User: Which surface of the Eubacterium acyl carrier protein does this antibody Fv cover?

Target: MRNDIVEILCDINPLLDPDDEDMSIAEFLESKQLMELIARLEDHFDIDIPYDDRNEDNFYSVDTIIELLERLQ

Starting Fv: VH: EVQLVQSGAEVKKPGSSVKVSCKASGYTFTKYTISWVRQAPGQGLEWMGEISPRSGRTYYAQKFQGRVTITADESTSTAYMELSSLRSEDTAVYYCARSQRYYPDYDYWGQGTLVTVSS VL: NFMLTQPHSVSESPGKTVTISCTRSSGKISSDYVQWYQQRPGSAPTTVIYRDSERPSGVPDRFSGSIDSSSNSASLTISGLKTEDEADYYCQSYEFSDPDTVFGGGTKLTVL

Co-folded model of the target and the binder:
């Protein structure tokens, strides 16, 4: 799971450092990139990410994204 | 080969309800949302709401909250929109449209269903 | 939260080029994808541009979409106008965490 999320993130934005805990992924990515991330996560993991879950807390880091995906599976 | 085929035109009295169907084919029904968009005569497009068939989650425009119910039947690949407490201003063509979950990019539309509300 | 403003109507002669604008009232037009739909009288809308500038299969390359950040607007440009292009055109966009999509008010294109 982690490796797939990191690969998707780096493919969407090569400048993003997935290990940087001081930088929010949700703030670093542009809106279009966040929409692409959600689309690729939904497609790759075959899940539905509700609008109420599309927030900075859930998309802060790779670890918070993993927690979100595990809850939705 | 993706198709969205809607139920036929309806004539309704004020205060009644209407339920329009939208049968999808040519794709995996649970992979895309179905949205409902209406168009009053001579007017523009107005988004009403959407459903994710996989989860059953719905979102409604505030204007229609409490009057619209959107459902989906995965076994028949069919979405439904029910609008209650009909008024004459609800006279419109009602469309279903398919989009991906992460942004509304409506790539396929149903043929439209005319609902006429008259006394 | 935002509005998309289109001119009510535009007209131009066959063979010429027309541009239909779509101006976003708040937030940046560039932050979220813009789609364009064509609707001929009595027909359902069909996509002519998606994701700002992409054409679906079967849409002629004389249809193009662009974004102008300085005016906070999107544009649909139709070159080599044909009488069959006479239709209503709608832009559409959204925001990341908002399920509500926004349509522009529509533009009637007349080909004279």

Expert: It covers a helical stretch around target K32, M35 and A39, an acidic loop bearing D46 and D48, and nearby Y51. All structures and effects here are computed, not measured. HC and LC mark the binder's heavy and light chain residues, numbered sequentially along each chain. Each round starts from the parent sequence, the best design so far.

User: Which way would HC R57→T, HC R101→Y and LC P99→Y move predicted binding?

Expert: Sharply downward. In the parent, HC R57 pairs with target D48 and rests on P50, LC P99 lies against target Y51, and HC R101 has no steady partner. The variant cannot be placed reliably, so its contacts offer no explanation.

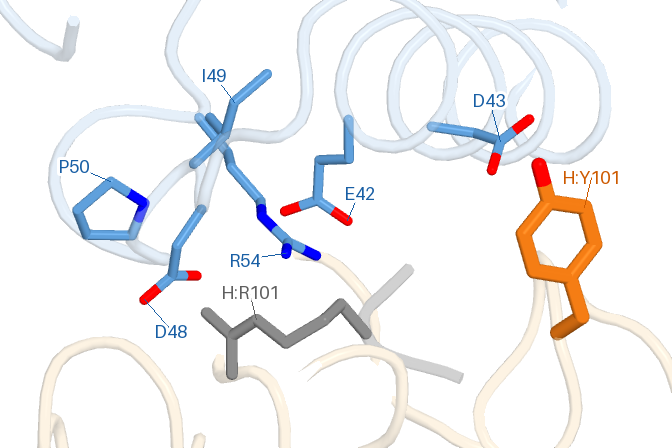
HC R101→Y overlaid on the parent's pose near target E42, D48 and R54, with the old side chain gray, the new orange and target residues blue. Only one of the repeated predictions is pictured each time, with dashes for its possible hydrogen bonds; the discussion ignores those that don't recur across predictions.

User: Does the HC Y102→V variant hold on as well in the model?

Expert: Yes, and it is predicted to hold far better. Tyrosine touches target A39, whereas valine nestles against M35, I38 and A39. HC Y103 also gains target A39, and LC Y33 gains target M35, suggesting that the compact side chain lets its neighbors settle onto the helix. This becomes the parent sequence.

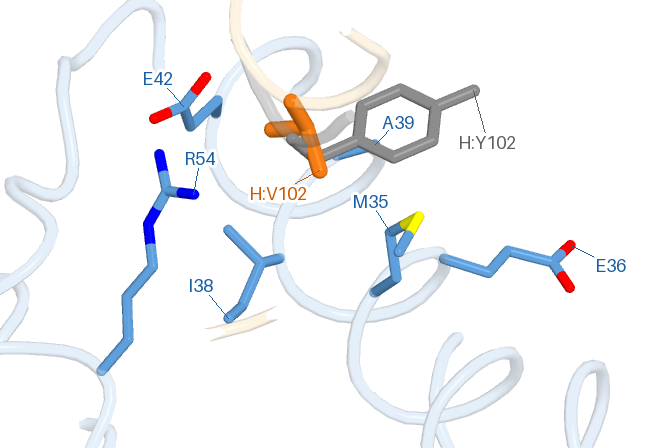
HC Y102→V beside target M35, I38 and A39.

User: Is HC Y103→V with LC S31→N an upgrade?

Expert: No, a predicted downgrade. HC V103 keeps target M35 but loses A39, and LC Y33 slips off target M35. LC N31 adds contact with target S31. Thinner coverage of the helix may be the cost, though neither mutation is isolated.

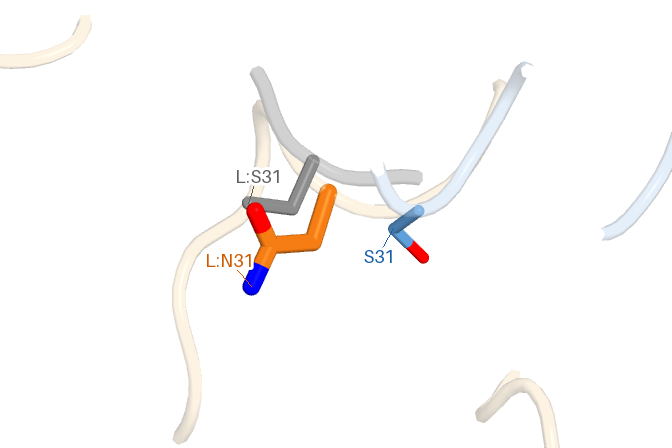
LC S31→N beside target S31.

User: Where would HC R101→F, HC Y103→T and LC D32→F take predicted binding?

Expert: Far down. In this parent, HC R101 forms salt bridges with target E42 and D48, while phenylalanine only leans on E42. HC T103 gives up target M35 and A39. LC F32 fits closer to target S31 than aspartate does, apparently too little compensation.

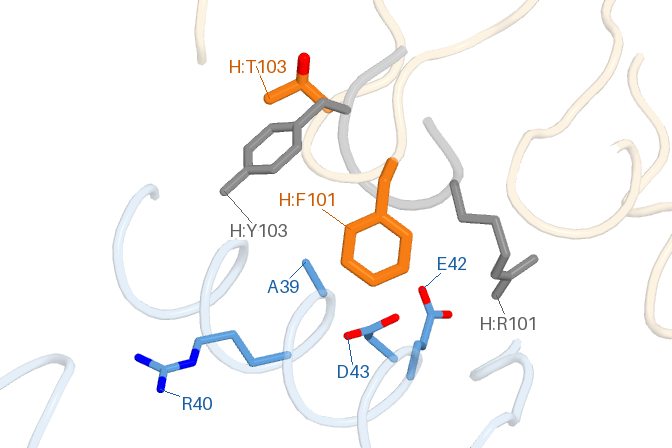
HC R101→F and HC Y103→T near target A39, R40, E42 and D43, with the parent overlaid on the variant's pose.

User: With HC R101→F alone, is the modelled grip as good?

Expert: No, it is predicted to be far weaker. Phenylalanine only grazes target E42, D48 and R54. Losing both salt bridges probably contributes, even though HC R57 picks up target D48 and HC Y103 hydrogen-bonds to target E36.

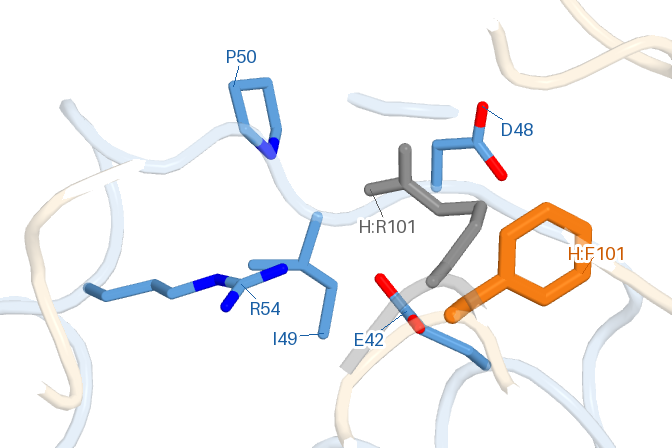
HC R101→F near target E42, D48 and R54.

User: Is HC Y103→F with LC Y33→H an upgrade?

Expert: No, a large predicted downgrade. HC F103 retains target M35 and A39 and adds E36, but LC H33 keeps only target K32, losing M35. The HC K31 salt bridge to target D46 also goes. The contacts cast more suspicion on the histidine, without proving it responsible.

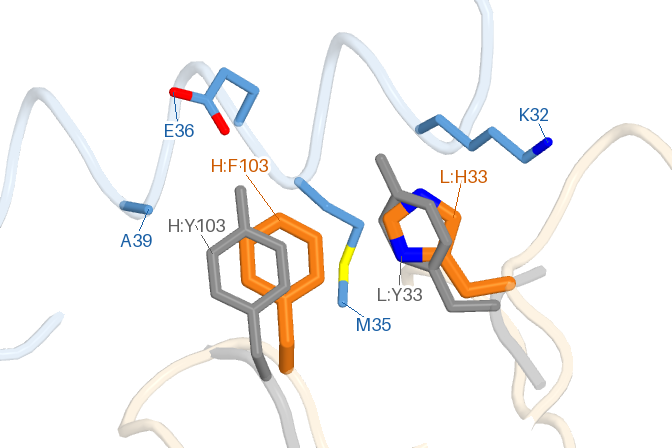
HC Y103→F and LC Y33→H beside target K32, M35, E36 and A39.

User: In what direction would HC Q100→K, HC R101→P and HC Y103→H shift computed binding?

Expert: Steeply downward. HC position 100 has no stable contact either way. Proline gives up the salt bridges to target E42 and D48, histidine loses target A39, and LC Y33 leaves target M35. These costs cannot be separated here.

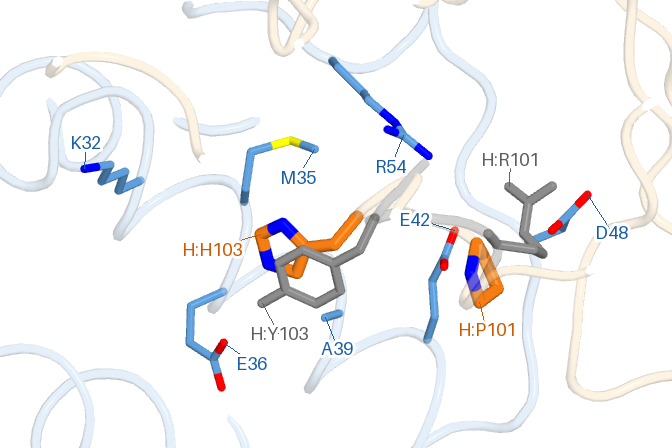
HC R101→P and HC Y103→H near target M35, A39, E42 and D48.

User: Does HC S52→H with HC R101→P hold on as well in the model?

Expert: Yes, and the predicted hold is even better. Histidine loses serine's hydrogen bond to target D48, and proline loses arginine's salt bridges, but HC E50 gains a hydrogen bond to target Y51. Removing a positive charge near target R54 might help, yet phenylalanine removes it too and fares badly. The contacts explain this only partly, and both mutations enter the parent sequence.

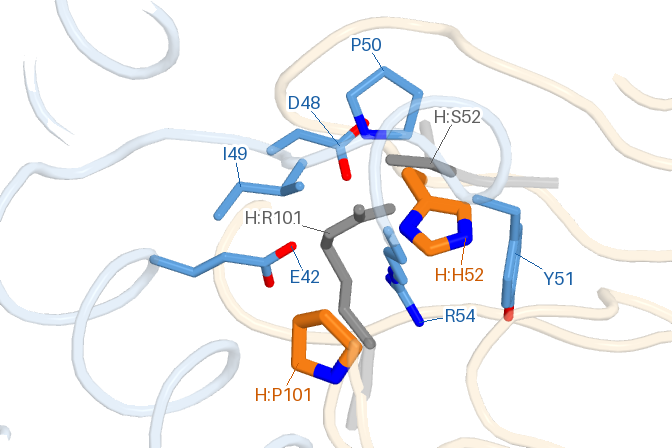
HC S52→H and HC R101→P near target E42, D48, Y51 and R54.

User: Are HC H52→F, HC V102→A and LC Y94→M an upgrade?

Expert: No, a computed downgrade. HC F52 gains contact with target D48, but HC A102 falls short of target M35, and LC M94 trades target M35 for Y51. HC E50 also loses its hydrogen bond. Looser packing around the target methionine is a plausible cause, although HC P104 now touches it.

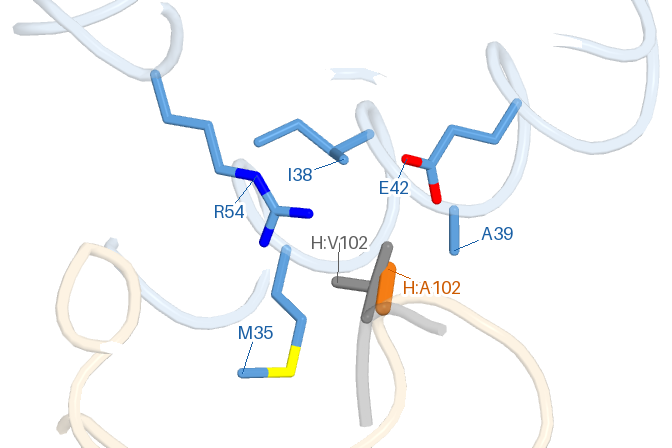
HC V102→A beside target M35, I38 and A39.

User: Which way would HC T33→I, HC D105→E and LC S97→D move predicted binding?

Expert: Upward. Neither HC position makes steady contact before or after, and LC D97, like serine, only brushes target Y51 and R54. Attraction to that arginine is conceivable, but the contacts do not explain the gain. All three join the parent sequence.

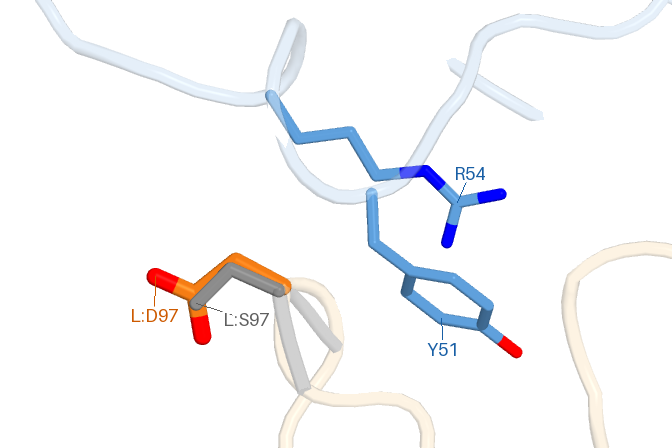
LC S97→D near target Y51 and R54.

User: Does LC S30→F with LC Y33→S keep the modelled grip?

Expert: No, it is expected to hold less well. LC position 30 keeps its hydrogen bond to target K32, which comes from the binder's backbone. At LC position 33, serine hardly reaches target K32 and misses M35, so losing the ring that covers both is the likelier cause.

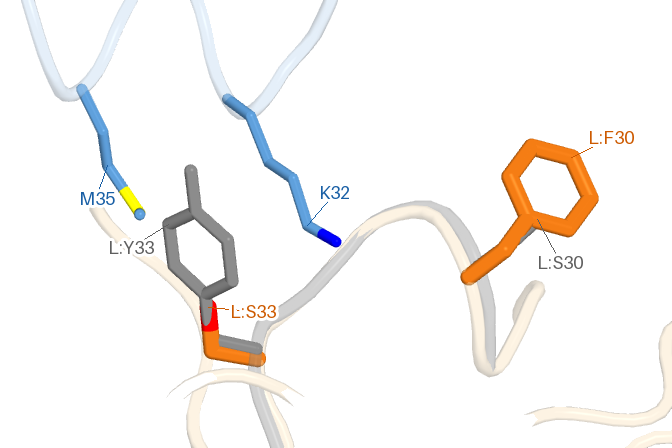
LC S30→F and LC Y33→S beside target K32 and M35.

User: Is HC H52→Q with HC R54→K an upgrade?

Expert: No, more of a predicted sidegrade. Glutamine gives up only glancing contacts. Lysine preserves the salt bridge to target D46 but not arginine's hydrogen bonds to the target backbone at E42 and I47. Other hydrogen bonds come and go, and the parent sequence stays.

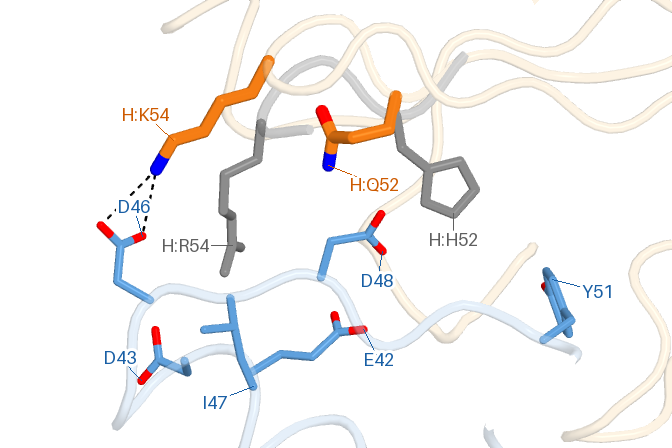
HC H52→Q and HC R54→K near target E42, D46, I47, D48 and Y51.

User: Where would HC Y103→H alone take computed binding?

Expert: Downward. Histidine keeps target M35 but loses A39, while LC D32 gains a hydrogen bond to target S31. The smaller, more polar ring probably covers this nonpolar patch less well.

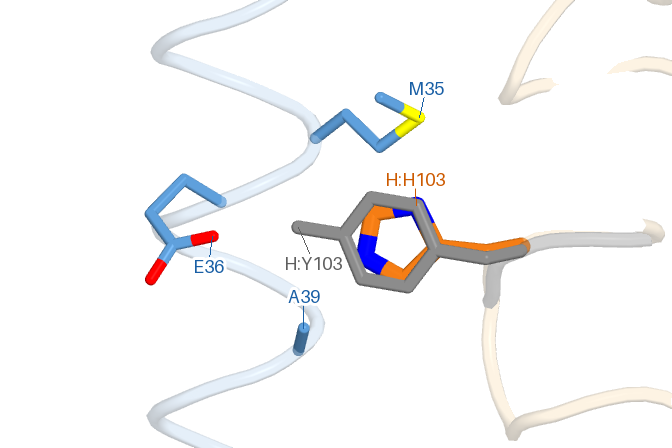
HC Y103→H beside target M35, E36 and A39.

User: Does the HC R54→L variant hold on as well in the model?

Expert: Yes, about as well by prediction. Leucine exchanges the salt bridge to target D46 and the backbone hydrogen bonds for contact with target I47. Those polar links may be worth little in water, or the nonpolar contact may offset them. The parent keeps arginine.

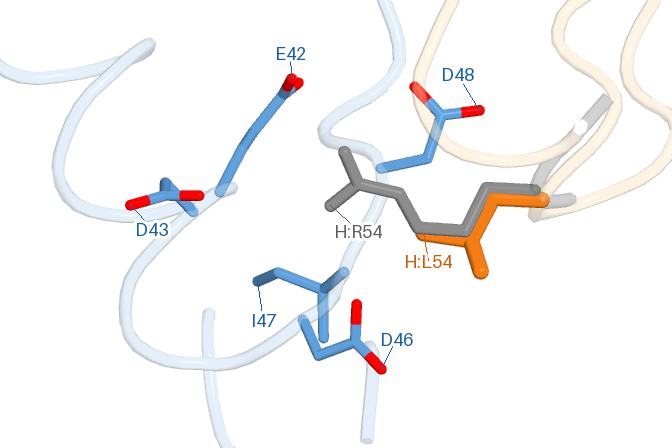
HC R54→L near target E42, D46 and I47.

User: Is HC Y103→S with LC Y33→K an upgrade?

Expert: No, a major predicted downgrade. Together the tyrosines cover target K32, M35 and A39, and neither replacement keeps a steady contact. Serine is probably too short, and lysine may be unwelcome beside the positive target K32.

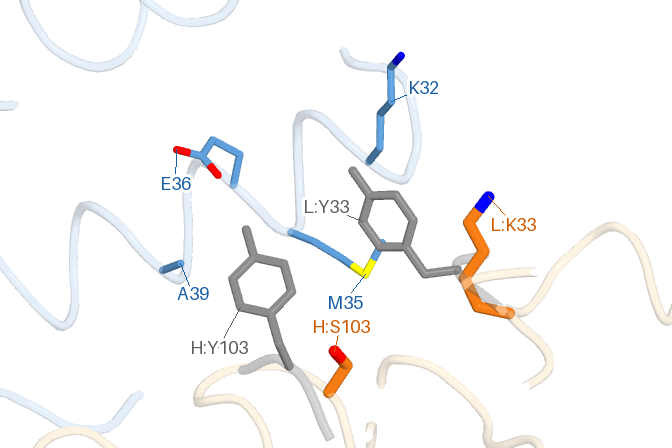
HC Y103→S and LC Y33→K near target K32, M35 and A39.

User: In what direction would HC H52→S, HC V102→Y and LC D97→S move predicted binding?

Expert: Far downward. Both serines, like the residues they replace, only skim the target. HC Y102 lies against target A39, E42 and D43, abandoning M35 and I38, and LC Y33 loses target M35 too. Given the earlier single mutation at HC position 102, tyrosine is the main suspect.

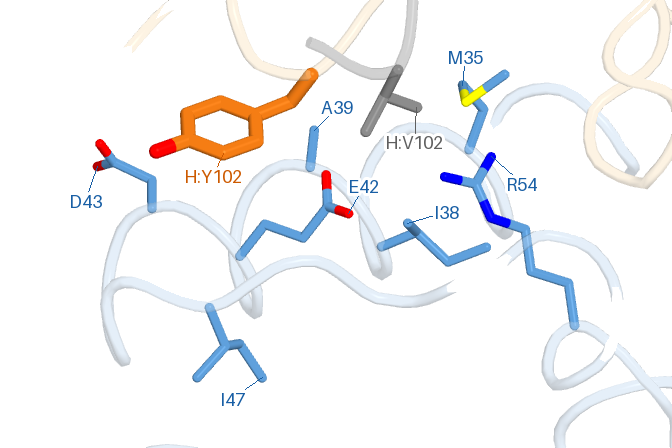
HC V102→Y near target M35, I38, A39, E42 and D43.

User: Does LC P99→L keep the modelled grip?

Expert: No, it is predicted to hold less well. Both residues rest on target Y51, so the contacts give no reason. Proline may help by restraining the loop.

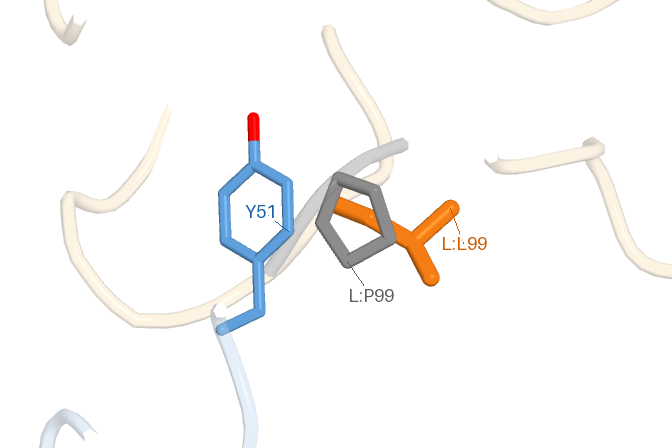
LC P99→L beside target Y51.

User: Is HC R54→H with HC Y103→F an upgrade?

Expert: No, a computed sidegrade. Histidine hydrogen-bonds to target D46 in place of the salt bridge. Phenylalanine still covers target M35 and A39, suggesting that the ring matters more than tyrosine's hydroxyl. The parent sequence is unchanged.

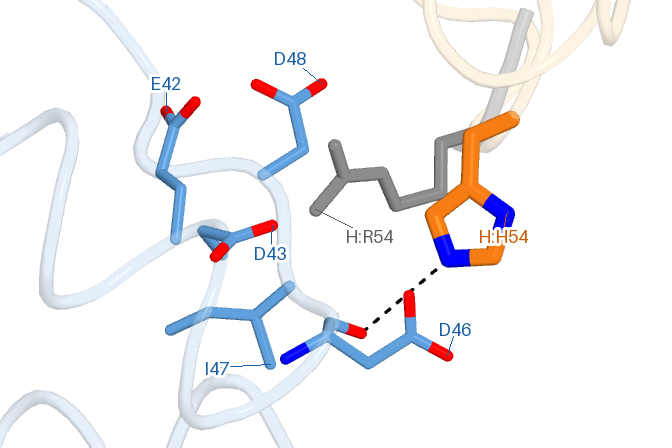
HC R54→H near target E42, D46 and I47.

User: Which design is best overall?

Expert: The one carrying HC T33→I, S52→H, R101→P, Y102→V and D105→E, plus LC S97→D. It is predicted to bind far better than the start, with a confidently modelled interface.

Its sequence: VH: EVQLVQSGAEVKKPGSSVKVSCKASGYTFTKYIISWVRQAPGQGLEWMGEIHPRSGRTYYAQKFQGRVTITADESTSTAYMELSSLRSEDTAVYYCARSQPVYPEYDYWGQGTLVTVSS VL: NFMLTQPHSVSESPGKTVTISCTRSSGKISSDYVQWYQQRPGSAPTTVIYRDSERPSGVPDRFSGSIDSSSNSASLTISGLKTEDEADYYCQSYEFDDPDTVFGGGTKLTVL

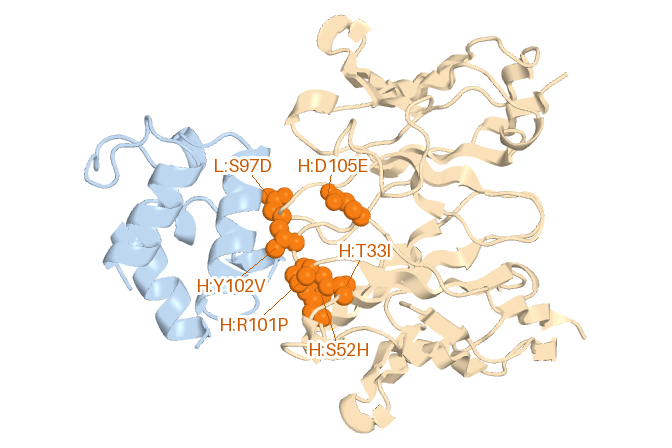
The whole final complex, with the target pale blue, the binder pale orange and side chains that differ from the start as orange spheres.

User: What does this target want from a binder?

Expert: The predictions favor close nonpolar packing around target M35, I38 and A39. That means compact valine at HC 102, a tyrosine or perhaps phenylalanine ring at HC 103, and tyrosine at LC 33, with LC Y94 and F96 alongside. They also favor proline at LC 99 against target Y51, which hydrogen-bonds to HC E50. LC D52 pairs with target K32 and HC S55 with target D48, though neither is tested.

HC 54, facing the acidic loop, tolerates varied side chains. HC H52 and P101 are favored only as a pair, and HC I33, HC E105 and LC D97 only as a group. The predictions argue against tyrosine at HC 102, phenylalanine at HC 101, and smaller or more polar replacements for the rings around target M35.